Client: Which surface does this nanobody cover? The target is a CobW C-terminal domain-containing protein from Paenibacillus selenitireducens.

Target sequence: MSHRTVRLSSNPVLERNPVRSEPSVIPSHTRLRTLCLPCPSNGSITRVQVEHFIMQWSNQLIRAKGDIKFAAHQETQLMQFAGKRIYWEKTRADTDDSYIVLIGLDMDIDLIKQSWARLLPSP

Starting nanobody: EVQLVESGGGLVQTGDSLRLSCAASGSSGDIEIWAWFRQAPGKQRELVARVFQDGTTKYADFAKVRFTISRDTAKQTVYLQMSSLRPEDTAVYYCAVTYLADRYWGQGTQVTVSS

Modelled complex:
Amino acid sequence: MSHRTVRLSSNPVLERNPVRSEPSVIPSHTRLRTLCLPCPSNGSITRVQVEHFIMQWSNQLIRAKGDIKFAAHQETQLMQFAGKRIYWEKTRADTDDSYIVLIGLDMDIDLIKQSWARLLPSP
Amino acid sequence: EVQLVESGGGLVQTGDSLRLSCAASGSSGDIEIWAWFRQAPGKQRELVARVFQDGTTKYADFAKVRFTISRDTAKQTVYLQMSSLRPEDTAVYYCAVTYLADRYWGQGTQVTVSS
């Protein structure tokens, strides 16, 4: 398994104060993890809540995607997260349920689930 | 690329039971969502049932009492147990999965319920 390593800059005058190297690259054998989070069927979750949630965890995410039903005008929108940005598109979803799939490496699964659960309505 | 193969469809009589199966291949990790949809002639395709990664299930209203979705993750297979079948259940039944956030569809299996 080889990791990409960034070379250190060297300066003879500053050899005893090493320049910080760039972060190590992801190992080639690392596998993507996925987490599926069902959304409320009544559409009570808002776009702003989804955006805040995704950005809260964005450092652990490579991609996210989901068809999300919103109570406002009973519309479903496709959410996609990639390149640290969120995109929305109106869609003709073929389901009454909505969900979000999160894709990342080393996601804190339990913490993410707890954070999501706090957005959901109580029974 | 995930490929889905449905089986178990056929011609049955009103009141009969039938179990559909769908085997997935080509995924190297966990499938996020398993689902069954159906499409009757001249109608839009509609959700029947789905099971999420954590085992929770959701059903369309028409399916809640008579149909049961289940999965065997070791076999990468999803099932739809249909009971008390009625002529209005006649449709092509499609398996669908979500894997790495993309949806994949089977070719469908015909279920025909005679009176």
């Amino acid at each position: 398994m080889s990791h990409r390593t960034v070379r250190l800059s060297s300066n003879p005058v500053l050899e005893r104060n090493p320049v910080r190297s760039e972060p190590s690259v992801i190992p080639s054998h690392t596998r993507l993890r996925t987490l599926c989070l069902p959304c409320p069927s009544n559409g009570s979750i808002t776009r702003v809540q989804v955006e805040h949630f995704i950005m809260q965890w964005s450092n652990q995410l490579i991609r996210a995607k989901g068809d999300i039903k919103f109570a406002a005008h009973q519309e479903t929108q496709l959410m996609q997260f990639a390149g640290k940005r969120i995109y929305w598109e109106k869609t003709r979803a073929d389901t009454d349920d909505s969900y979000i799939v999160l894709i990342g490496l080393d996601m804190d699964i339990d913490l993410i689930k707890q954070s999501w659960a706090r957005l959901l309505p109580s029974p | 690329e995930v490929q889905l193969v449905e089986s178990g469809g056929g011609l049955v009589q009103t009141g009969d039971s039938l179990r559909l199966s769908c085997a997935a291949s080509g995924s190297s990790g966990d499938i996020e969502i398993w689902a069954w949809f159906r499409q009757a002639p001249g109608k839009q395709r509609e959700l029947v049932a789905r099971v999420f990664q954590d085992g929770t299930t959701k059903y369309a209203d028409f399916a809640k009492v008579r149909f049961t979705i289940s999965r065997d993750t070791a076999k990468q297979t999803v099932y739809l147990q249909m009971s008390s079948l009625r002529p209005e259940d006649t449709a092509v039944y499609y398996c669908a999965v979500t894997y790495l956030a993309d949806r994949y569809w089977g070719q469908g299996t015909q279920v025909t319920v005679s009176s």

Consultant: It covers a face built mainly of β-strands. Numbering each chain sequentially, without an antibody scheme, binder E32, I33 and F52 rest on a patch formed by target T34, C36, P38, Y99 and V101, while binder D102 pairs with target K65. All the structures and binding effects here, however plausible, are computed rather than measured.

Client: What does Q53→N/A101→L do?

Consultant: It is predicted to improve binding and becomes the template, the best design so far, on which further mutations are made. In CDR3, alanine touches only target K65 and V101; leucine also reaches R63 and I103 and makes a backbone hydrogen bond to K65. In CDR2, N53 gives up glutamine's hydrogen bonds to target T34 and C36. The extra packing may outweigh that loss, but the pose shifts and neither mutation is tested alone.

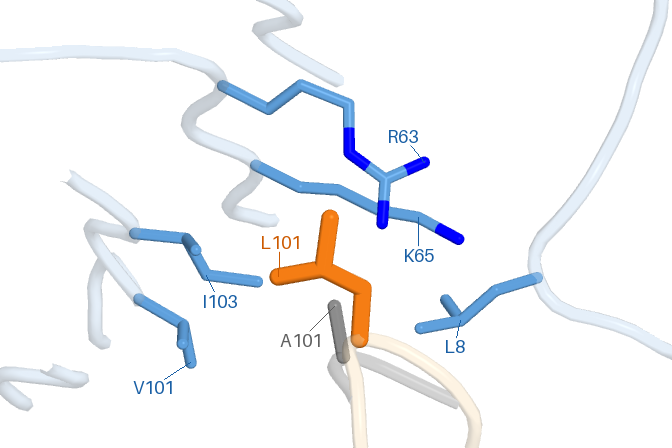
A101→L, with the old side chain gray, the new one orange, and target R63, K65, V101 and I103 blue. Only one of the repeated predictions is pictured each time, with dashes for its possible hydrogen bonds; the discussion ignores those that don't recur across predictions.

Client: And L101→V/Y104→A?

Consultant: That ranks far worse. No reliable pose emerges, so the new contacts are unknown. Valine may be too short to replace leucine, and binder Y104, despite having no steady target contact, may support CDR3.

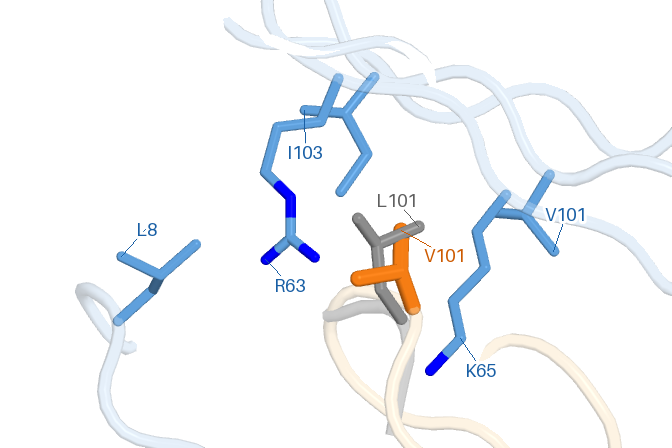
L101→V beside target R63, K65, V101 and I103.

Client: What about L100→D?

Consultant: The calculation favors it, and it joins the template. This CDR3 leucine has no lasting partner on the target, whereas aspartate forms a salt bridge with target R63 in a shifted pose. Matching that positive charge probably explains the gain.

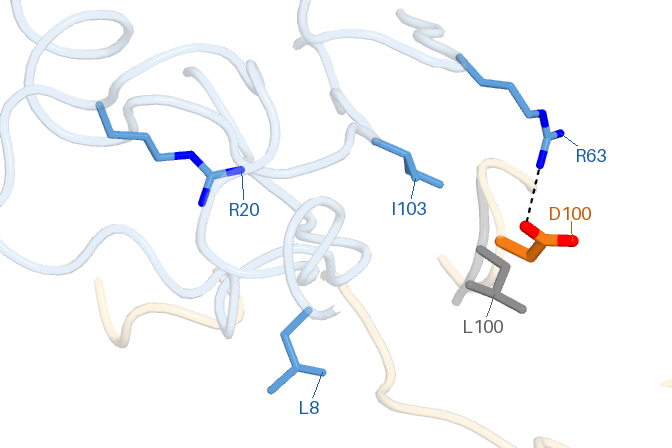
L100→D near target R20, R63 and I103.

Client: How does F52→Y/L101→P/R103→K fare?

Consultant: It is strongly disfavored, with no trustworthy pose. In the template, binder F52 lies against target C36, L37, P38 and Y99, and binder R103 hydrogen-bonds to target T95 and Y99. Proline restricts the backbone and lacks an amide hydrogen, so it could disrupt L101's bond to target K65, but the blame cannot be divided.

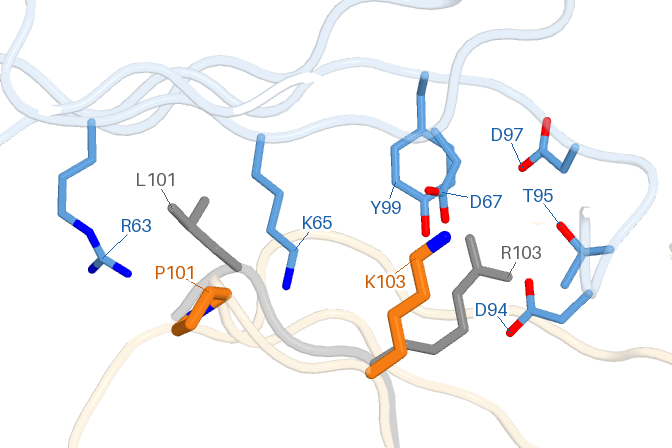
L101→P/R103→K overlaid on the template's pose, with target R63, K65, T95 and Y99.

Client: What happens with T98→N?

Consultant: This design is predicted to bind more tightly and becomes the template. Both CDR3 residues hydrogen-bond to target Y99, while binder R103 loses its bond to that tyrosine and binder E46 comes near the like-charged target D96. These contacts do not explain the gain.

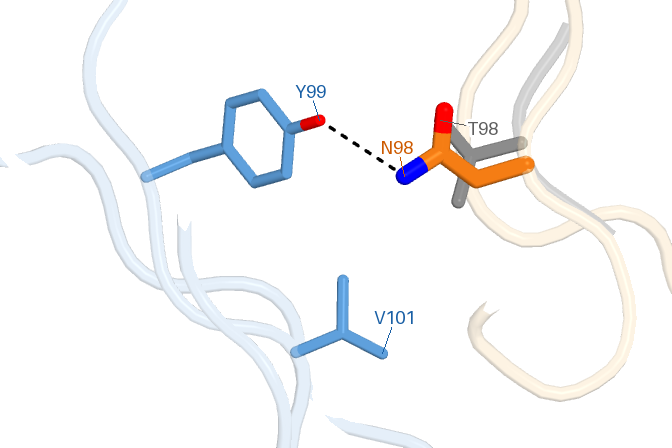
T98→N beside target Y99 and V101.

Client: And D54→W?

Consultant: It is predicted to impair binding greatly. The CDR2 aspartate forms a salt bridge with K113 on a target helix. Tryptophan instead lies on target C36, P38 and Y99 in a different pose, suggesting that added hydrophobic bulk cannot replace the charge pair.

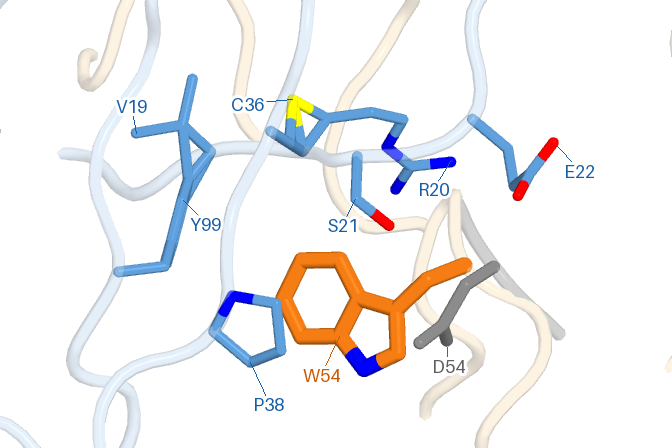
D54→W with target C36, P38 and Y99.

Client: What about S28→N/T56→S?

Consultant: It ranks about the same, so the template stays. Neither position, in CDR1 and CDR2 respectively, touches the target consistently before or after.

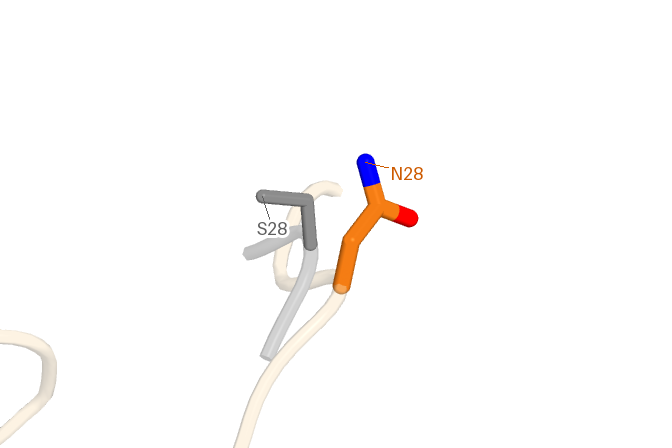
S28→N, with no target residue close enough to show.

Client: What comes of F52→M/D54→W/K58→N?

Consultant: It is predicted to bind far more weakly. Methionine keeps most of phenylalanine's partners but loses target Y99. Tryptophan trades the bridge to target K113 for contacts with R33, T34, L35 and I109, and asparagine drops lysine's bonds to target D96 and D97. Since D54→W does badly alone, it is a likely contributor.

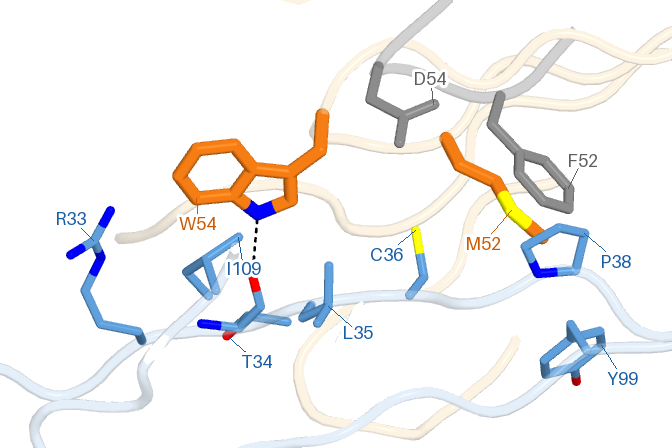
F52→M/D54→W among target R33, L35, C36, P38 and I109.

Client: And N98→A/D100→M?

Consultant: The calculation strongly disfavors it. Alanine loses the hydrogen bond to target Y99, and methionine merely grazes target I103 instead of pairing with R63. The pose shifts, and binder D102 loses its bridge to target K65. Stripping these polar links from CDR3 is the likely cost.

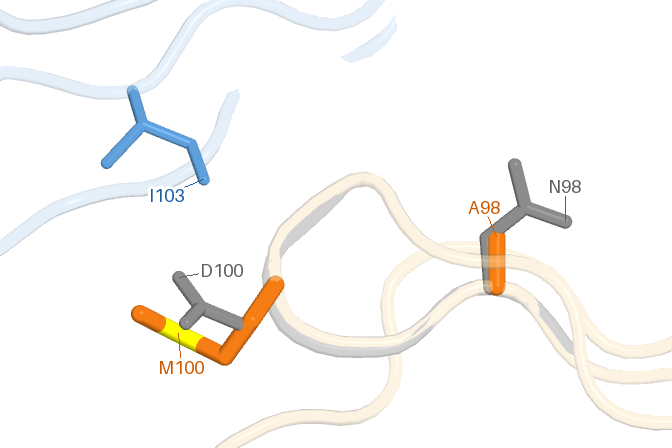
N98→A/D100→M with target I103.

Client: How about E32→A/D102→E?

Consultant: Predicted binding is essentially unchanged, and neither is kept. In CDR1, alanine only brushes target T34 and V101, where glutamate sits snugly, while binder E102 preserves the bridge to target K65. The E32 packing seems dispensable here.

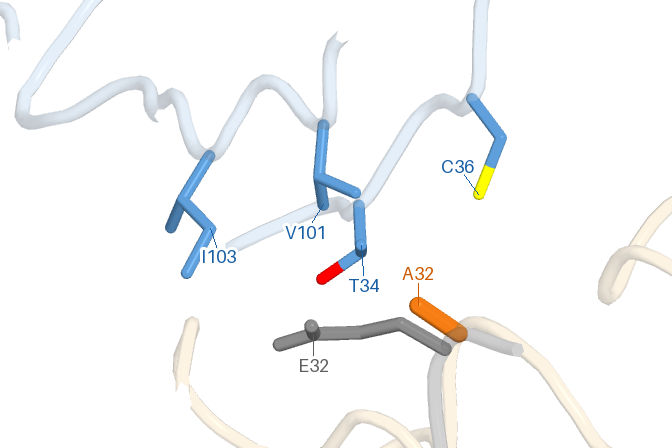
E32→A near target T34, C36 and V101.

Client: What does F52→W/N98→K do?

Consultant: It ranks worse. Tryptophan keeps target C36, P38 and Y99 but loses L37, and lysine leans on target Y99 without asparagine's hydrogen bond. The pose is different, perhaps because the larger side chains do not fit the old one.

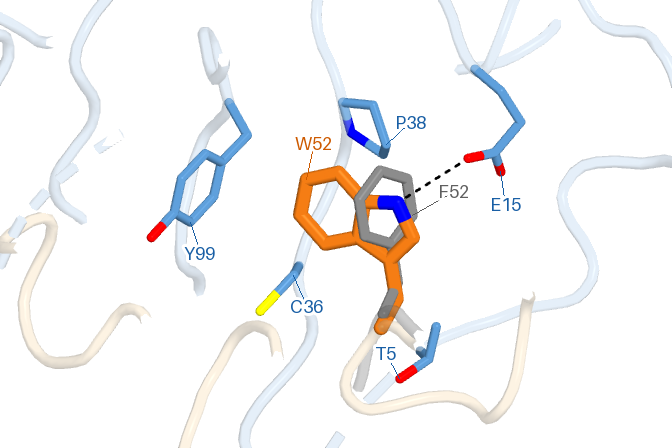
F52→W with target C36, P38 and Y99.

Client: And R50→L/N53→H?

Consultant: That is predicted to bind much more weakly. Binder R50 in CDR2 forms a salt bridge with D97 in an acidic target loop, which leucine hardly reaches. Histidine meets target T34 more fully than asparagine does, but the pose shifts and hydrogen bonds to target D96 disappear. A looser hold on that loop is a plausible cause.

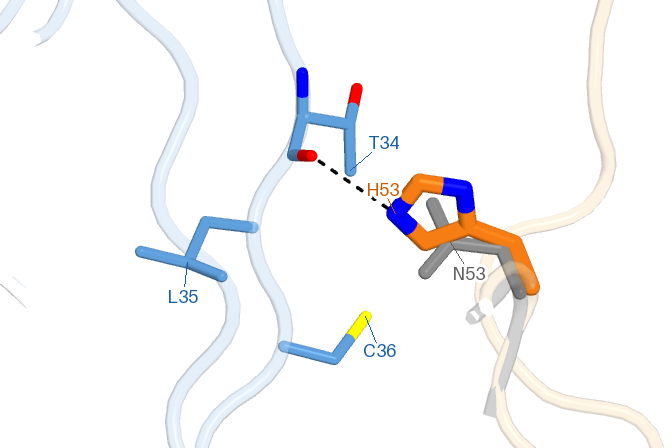
N53→H beside target T34, L35 and C36.

Client: What about T56→S alone?

Consultant: It ranks level with the template and is not adopted. Neither threonine nor serine has a steady target partner, so the methyl group seems unimportant.

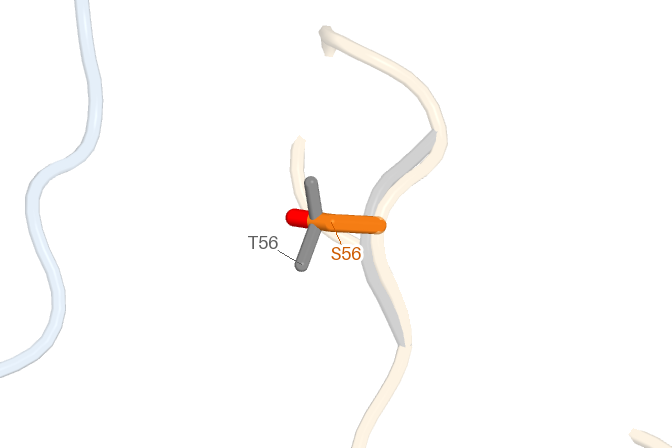
T56→S, with no target residue near enough to draw.

Client: And D102→Q?

Consultant: The calculation has no real preference, so D102 stays. Glutamine only skims target K65, and the salt bridge is gone. That pair apparently contributes little: a salt bridge in a model need not be an important one.

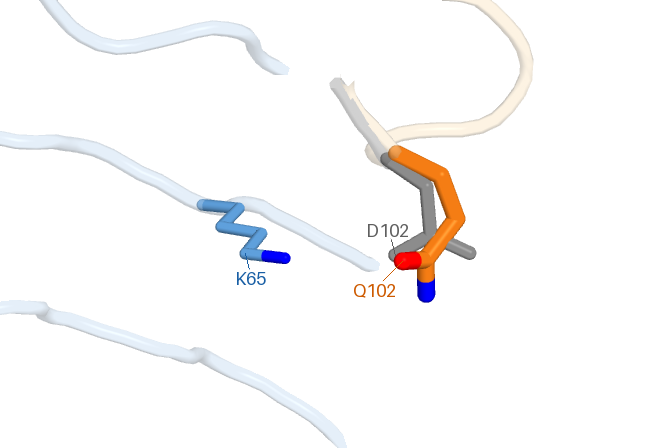
D102→Q beside target K65.

Client: How does E32→L/N98→V/D100→L do?

Consultant: It ranks far worse. Binder L32 keeps target T34 but loses V101, binder V98 touches target Y99 without a hydrogen bond, and binder L100 loses the bridge to target R63. Since E32 tolerates alanine and D100→L reverses an earlier gain, the CDR3 mutations are the likelier cause.

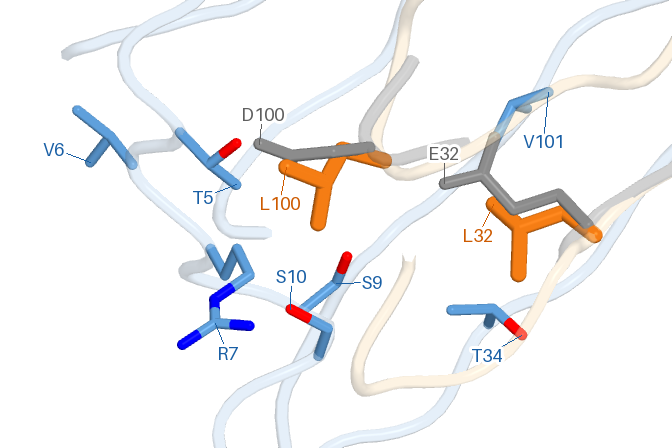
E32→L/D100→L with target R7, T34 and V101.

Client: What about G29→L/T56→S/K58→N?

Consultant: It is predicted to improve binding, and all three enter the template. Binder positions 29 and 56 make no steady target contact either way. N58 gives up lysine's bonds to target D96 and D97 and just brushes P38. However, binder F37 now rests on target D97, and binder R50 and N53 hydrogen-bond to the backbones of target S98 and T34, respectively. These gains may compensate, though no single mutation can be credited.

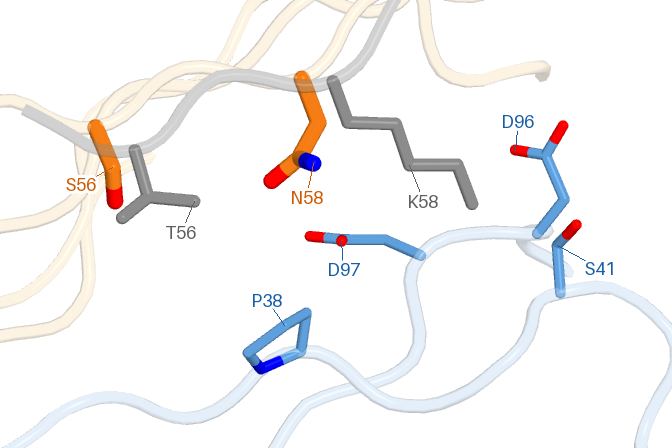
T56→S/K58→N near target P38, D96 and D97.

Client: And F52→I?

Consultant: It is predicted to impair binding severely. Phenylalanine spans target C36, L37 and P38, while isoleucine reaches only C36. Hydrophobicity alone seems insufficient, and the ring's shape and reach probably matter.

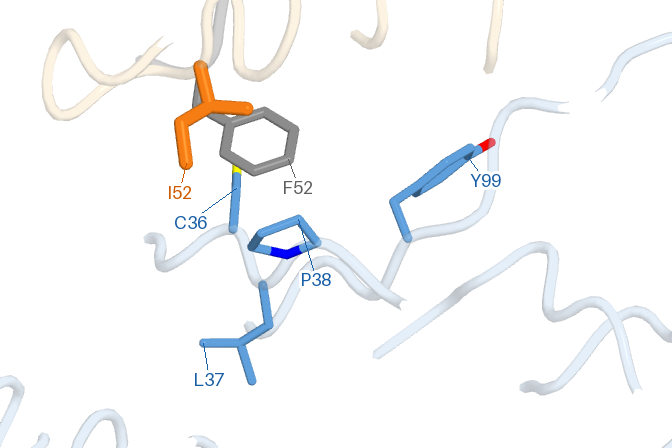
F52→I beside target C36, L37, P38 and Y99.

Client: What does L101→F give?

Consultant: The calculation disfavors it. Phenylalanine retains leucine's partners, target R63, A64, K65, V101 and I103, along with the backbone hydrogen bond. But binder I33 comes off target V101 and binder R103 off target Y99, so the larger ring may disturb nearby packing.

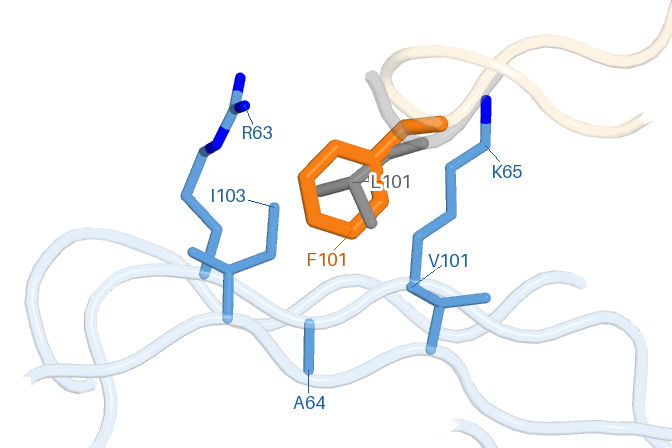
L101→F among target R63, A64, K65, V101 and I103.

Client: And D100→N/L101→I?

Consultant: It is predicted to bind far more weakly. Neutral asparagine loses the bridge to target R63, and isoleucine keeps leucine's packing partners but not its backbone bond to target K65. Either the lost charge or the branching next to the backbone could be responsible.

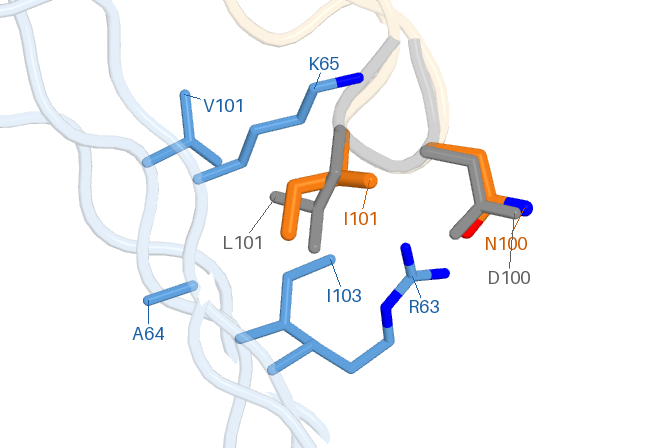
D100→N/L101→I with target R63, K65, V101 and I103.

Client: Which design is best overall?

Consultant: The template carrying G29→L/Q53→N/T56→S/K58→N/T98→N/L100→D/A101→L. It ranks far better than the start, and its interface is predicted with confidence.

Its sequence: EVQLVESGGGLVQTGDSLRLSCAASGSSLDIEIWAWFRQAPGKQRELVARVFNDGSTNYADFAKVRFTISRDTAKQTVYLQMSSLRPEDTAVYYCAVNYDLDRYWGQGTQVTVSS

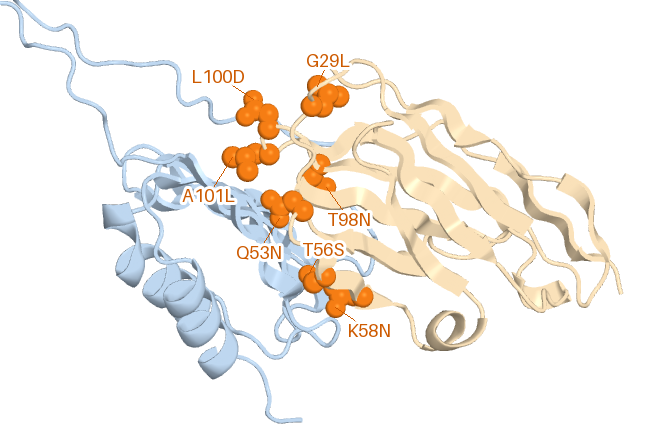
The final complex, with the target pale blue, the binder pale orange and the mutated side chains as orange spheres.

Client: So what does this target want from a binder?

Consultant: The predictions favor closely fitted hydrophobic side chains on the strands, with complementary charges around them. That means phenylalanine at binder position 52 over target C36, L37 and P38, and leucine at 101 against target R63, A64, K65, V101 and I103. They favor aspartate at binder 100 for target R63, aspartate at 54 for target K113, and asparagine at 98 for target Y99. Arginine at binder 50, facing target D97, also looks valuable, though it is never changed alone.

Binder positions 32, 56 and 102 appear tolerant of the substitutions tried, and 58 need not be lysine. The predictions argue against tryptophan at 54, removing the charge at 100, and treating hydrophobic residues as interchangeable at 52 and 101.